Scientist: The target is a bacterial thioesterase, and the binder is a nanobody, numbered sequentially along its chain.

Target: MARIRIEAPGTIVYETLMDVRIGDINYANHLGNDALLRIAQEARLRLFRDWGYVDELHIDGVGIVVADAAICYLSEAFLGDVLRILVGTADIHRKGLDFIYQVIDDNSGREVARLKTGIVFFDYPARQVALMPESFSAKLGQ

Starting binder: QVQLVESGGGLVQVGGSLRLSCVVSGSISSTYSIGWYRQAPGKRREMVADIFRDGNILYAGSVKGRFTISRDNAKKTSYLQMNNVKPEDTGVYYCRLLSRTLYWGQGTQVTVSS

Where do they meet?

Colleague: On target strands carrying E15, L17, R84 and L86, and a loop from D106 to G109. The binder uses CDR2, CDR3 and framework Y37, which hydrogen-bonds to target R84 and D106. All structures and binding effects here are computed, not measured.

Scientist: Is a mutant with S33K and D54R likely to gain or lose affinity?

Colleague: Likely to lose a great deal, with no reliable pose. CDR1's S33 only grazes target E15 and R84, while CDR2's D54 sits near the target's like-charged D50. Reversing that charge looks attractive, but two long cationic side chains may be hard to accommodate.

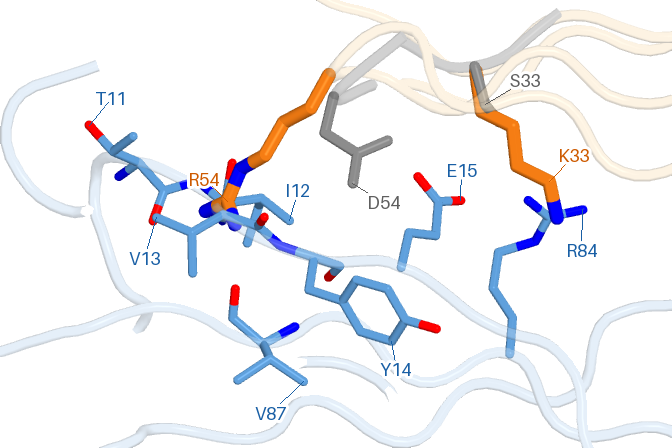
S33K and D54R overlaid on the baseline pose near target Y14, E15 and R84, with old side chains gray, new ones orange and target residues blue. The close-ups each come from a single predicted structure, whose polar contacts are dashed; the description keeps to bonds found in a majority of the models.

Scientist: Does R100T do anything to binding?

Colleague: Yes, it is predicted to strengthen it. Neither residue at this CDR3 position touches the target steadily, so direct contacts don't explain why. Elsewhere, binder D54 now rests on target Y14. This becomes the baseline.

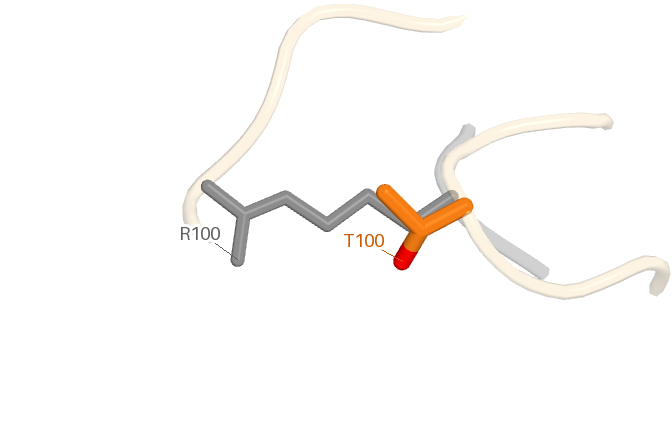
R100T, with no target residue close enough to draw.

Scientist: Your verdict on L102Y: tighter, looser or the same?

Colleague: Much looser, by prediction. CDR3's L102 lies against target S108. Tyrosine gives no dependable pose, leaving the cause unclear. We keep leucine.

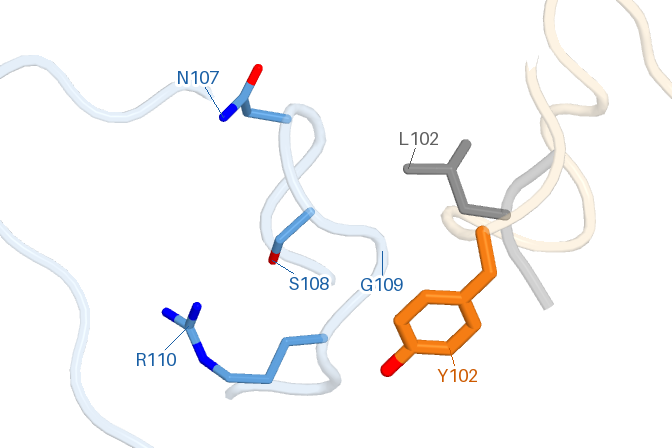
L102Y overlaid on the baseline pose by target N107 to R110.

Scientist: Do L58M and L98F give the target a stronger partner?

Colleague: Yes, a stronger one in the models. In CDR2, methionine keeps leucine's contact with target L17, which framework M47 now joins. In CDR3, L98 only brushes target R84 and G109, whereas phenylalanine presses against both and I104. The ring plausibly fills spare room, though neither change is tested alone. Both carry forward.

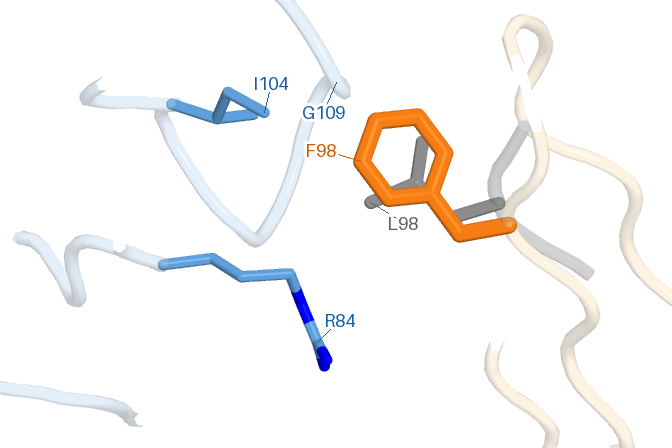
L98F with target R84, I104 and G109.

Scientist: Should D54Y with N56D gain or lose affinity?

Colleague: It is expected to lose heavily, and no convincing complex forms. Binder D54 touches target Y14 and hydrogen-bonds to the E15 backbone, while CDR2's N56 hydrogen-bonds to target D50. An aspartate at 56 could repel that acid, and tyrosine may be too bulky at 54.

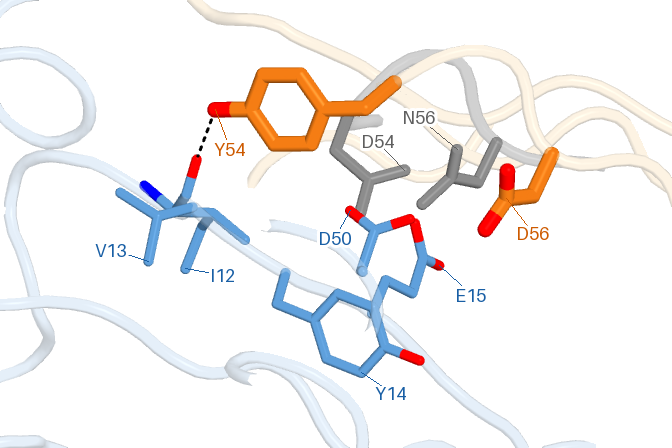
D54Y and N56D near target Y14, E15 and D50.

Scientist: Does binding respond to D54T with N56S?

Colleague: Yes, the prediction is that it strengthens. Threonine gives up the backbone hydrogen bond but nestles against target V13 and Y14, and serine drops the bond to target D50. Removing a negative charge near that acid may outweigh both losses. This pair joins the baseline.

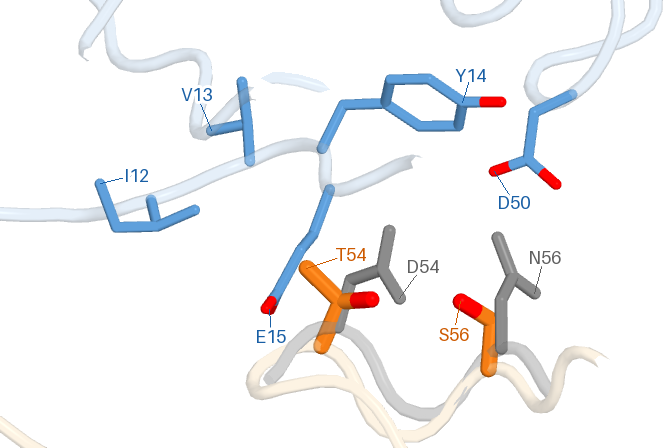
D54T and N56S near target V13, Y14, E15 and D50.

Scientist: Tighter, looser or the same with R53Y and L102P?

Colleague: Predicted far looser, without a credible pose. CDR2's R53 lies along target I12, E15 and L86, with a salt bridge and a backbone hydrogen bond to E15. Tyrosine cannot form that bridge, and proline might distort CDR3 beside target S108.

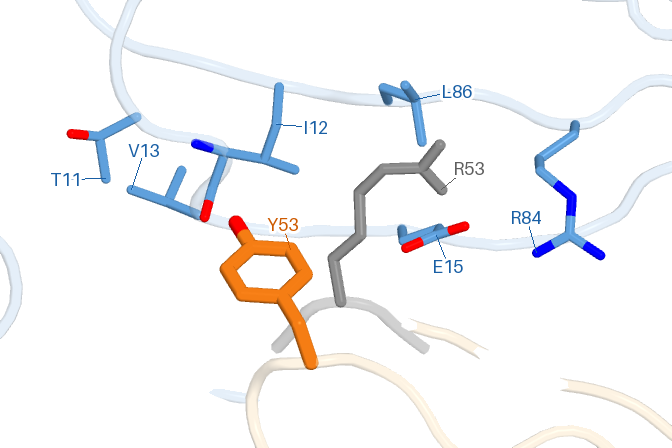
R53Y overlaid on the baseline pose near target I12, E15 and L86.

Scientist: Does the binder's D50L make a stronger partner?

Colleague: No, a much weaker one is predicted, in a different pose. This CDR2 aspartate forms a salt bridge with target R84, while leucine merely touches it. The bridge seems to position the binder, and to be worth having an acid near target E15.

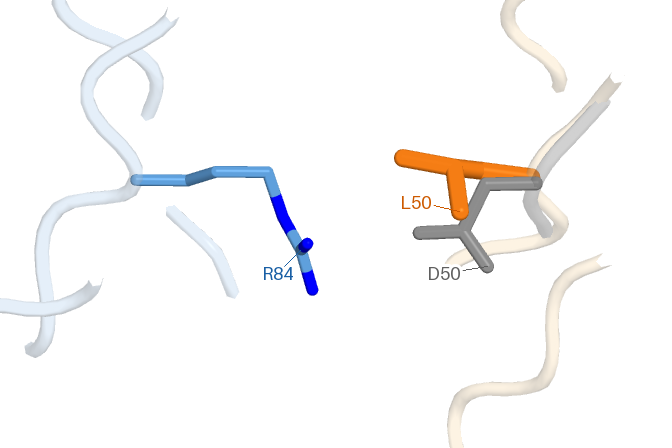
D50L by target R84, with the old binder overlaid on the new pose.

Scientist: Would R53L gain or lose affinity?

Colleague: It would likely lose some. Leucine keeps the backbone hydrogen bond and touches target E15 and L86, but loses the salt bridge and I12. Binder F98 also slips off target R84 and G109. New contacts with the target loop apparently don't compensate, so arginine stays.

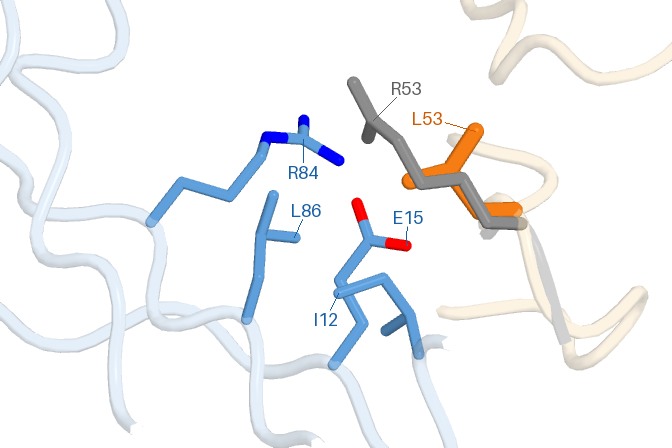
R53L with target I12, E15, R84 and L86.

Scientist: Do D50I and F52Y affect binding?

Colleague: Yes, modelled binding weakens sharply, and no trustworthy pose emerges. CDR2's F52 covers target E15, T16 and L17, where an added hydroxyl may not fit. But isoleucine also removes the bridge to target R84, which could be reason enough.

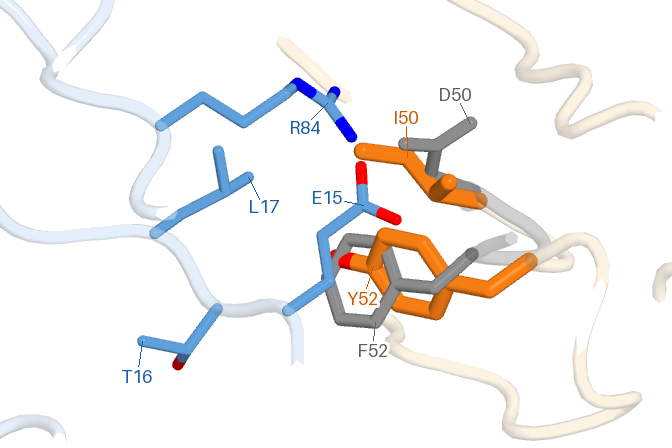
D50I and F52Y overlaid on the baseline pose near target E15 to L17 and R84.

Scientist: What's the verdict on D50N with L102F?

Colleague: Looser, as computed. Asparagine hydrogen-bonds to target R84 in place of the salt bridge. Phenylalanine spreads from target S108 onto D106 and G109, while binder R53 leaves L86. Added loop contact perhaps cannot repay the lost charge pair.

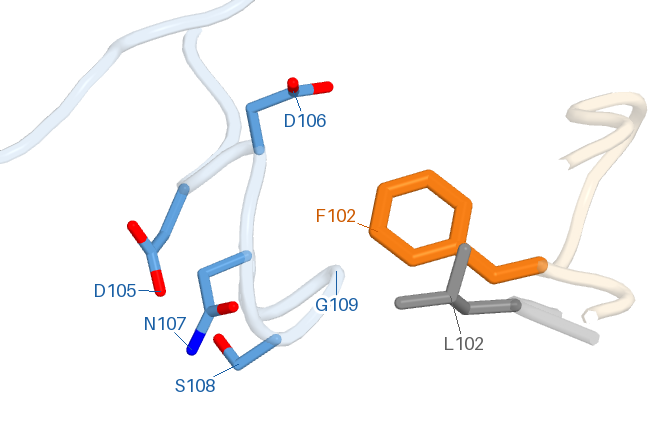
L102F with target D105 to G109.

Scientist: Would S33A and L102Q make a stronger partner than the baseline?

Colleague: No, a far weaker one by prediction, with no settled pose. Alanine removes a hydroxyl that scarcely reaches target E15 and R84, and glutamine puts a polar group where leucine meets S108. Such modest contacts don't explain so large a loss.

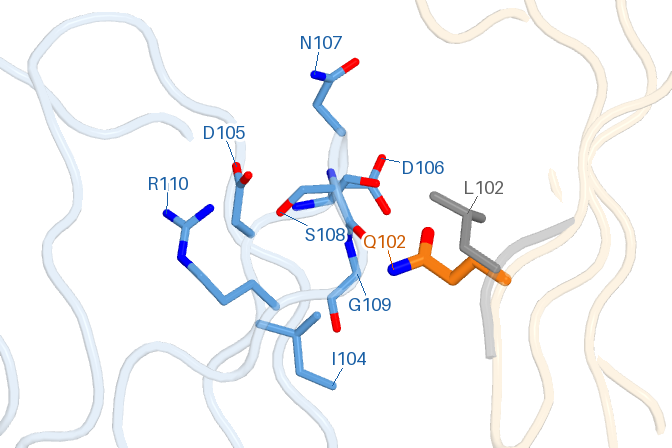
L102Q overlaid on the baseline pose by target I104 to R110.

Scientist: Is affinity likely to rise or fall with R96N and L102H?

Colleague: Likely to fall. CDR3's R96 grips target D106 through a salt bridge and a hydrogen bond to its backbone, while asparagine makes no lasting contact. Histidine swaps leucine's S108 contact for hydrogen bonds to D106, seemingly an incomplete replacement for arginine.

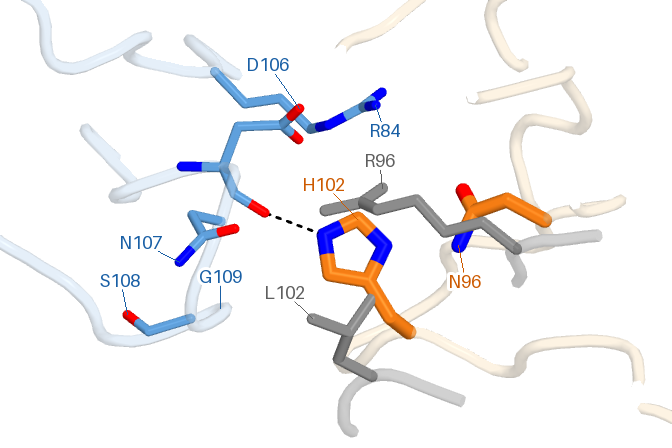
R96N and L102H near target R84, D106 and S108.

Scientist: Does R53Y do anything by itself?

Colleague: Yes, it greatly weakens predicted binding and leaves no reliable pose, even without the proline. Like leucine, tyrosine lacks the charge for target E15. Since it fares worse, its rigid ring may also fit poorly by I12 and L86.

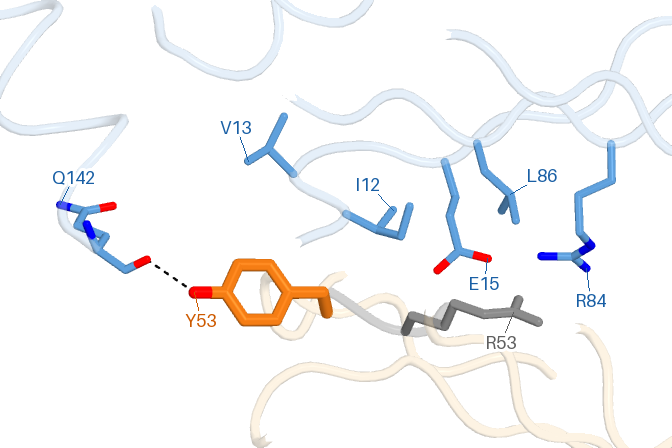
R53Y near target I12, E15 and L86.

Scientist: And D50Y with F98V: tighter, looser or the same?

Colleague: Much looser in the models, and the pose shifts. Tyrosine leans on target R84 without a salt bridge. Valine touches R84 and L86 but gives up I104 and G109, and binder R53 loses its backbone bond to E15. Either change could be responsible.

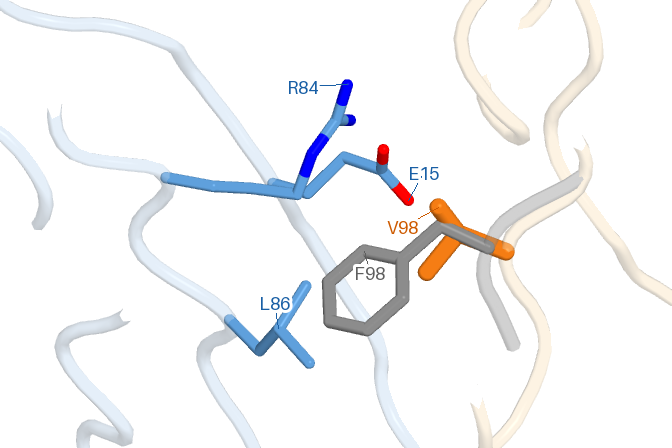
F98V near target E15, R84 and L86, with the old binder overlaid on the new pose.

Scientist: Does the target get a stronger partner from R96L and F98Y?

Colleague: No, the predicted partner is far weaker, and its placement is uncertain. Leucine cannot pair with target D106 as arginine does, and tyrosine adds a hydroxyl to the ring lying against R84, I104 and G109. Their effects can't be separated.

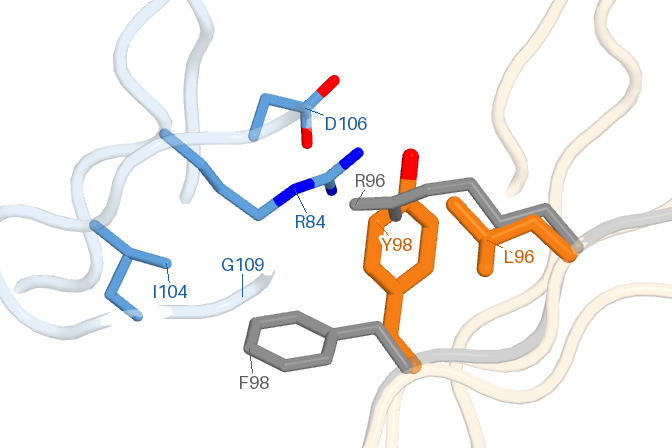
R96L and F98Y overlaid on the baseline pose near target R84, I104, D106 and G109.

Scientist: Would you expect a gain or a loss from S33K with F52G?

Colleague: A large predicted loss, with no dependable complex. Glycine strips away the ring covering target E15 to L17, and lysine replaces a small serine with a positive charge near R84. Both could hurt, so the baseline stands.

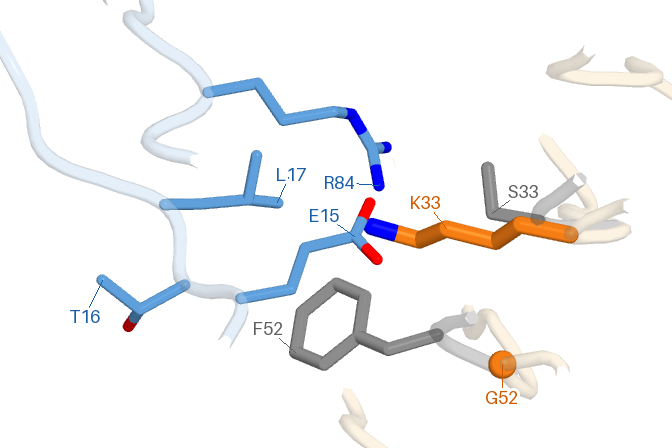
S33K and F52G overlaid on the baseline pose near target E15 to L17 and R84.

Scientist: Which design is best overall?

Colleague: The one carrying D54T, N56S, L58M, L98F and R100T. Its modelled interface is confident, and it is predicted to bind far better than the start.

Final binder: QVQLVESGGGLVQVGGSLRLSCVVSGSISSTYSIGWYRQAPGKRREMVADIFRTGSIMYAGSVKGRFTISRDNAKKTSYLQMNNVKPEDTGVYYCRLFSTTLYWGQGTQVTVSS

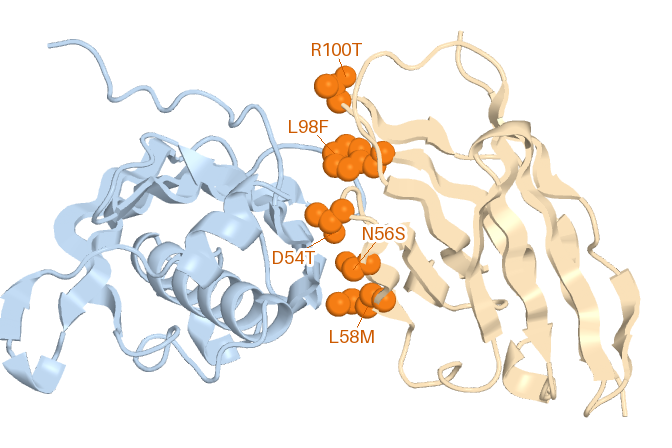
The final complex, with the target pale blue, the binder pale orange and changed side chains as orange spheres.

Scientist: So what does this target want from a binder?

Colleague: The predictions favor three charge pairs: binder D50 with target R84, binder R53 with target E15, and binder R96 with target D106. Every mutant that removes one fares worse, though only positions 50 and 53 are changed alone. Binder Y37 adds hydrogen bonds to R84 and D106.

Around these, they favor close packing: binder F52 over target E15 to L17, M47 and M58 on L17, F98 against R84, I104 and G109, and L102 on S108. Small neutral residues suit 54 and 56 as a pair, near the target's acidic D50, and threonine beats arginine at 100.

They argue against trading salt bridges for hydrophobic contact, and against tyrosine at 53 or 102. Lysine at 33 and aspartate at 56 also look risky, but appear only alongside other changes.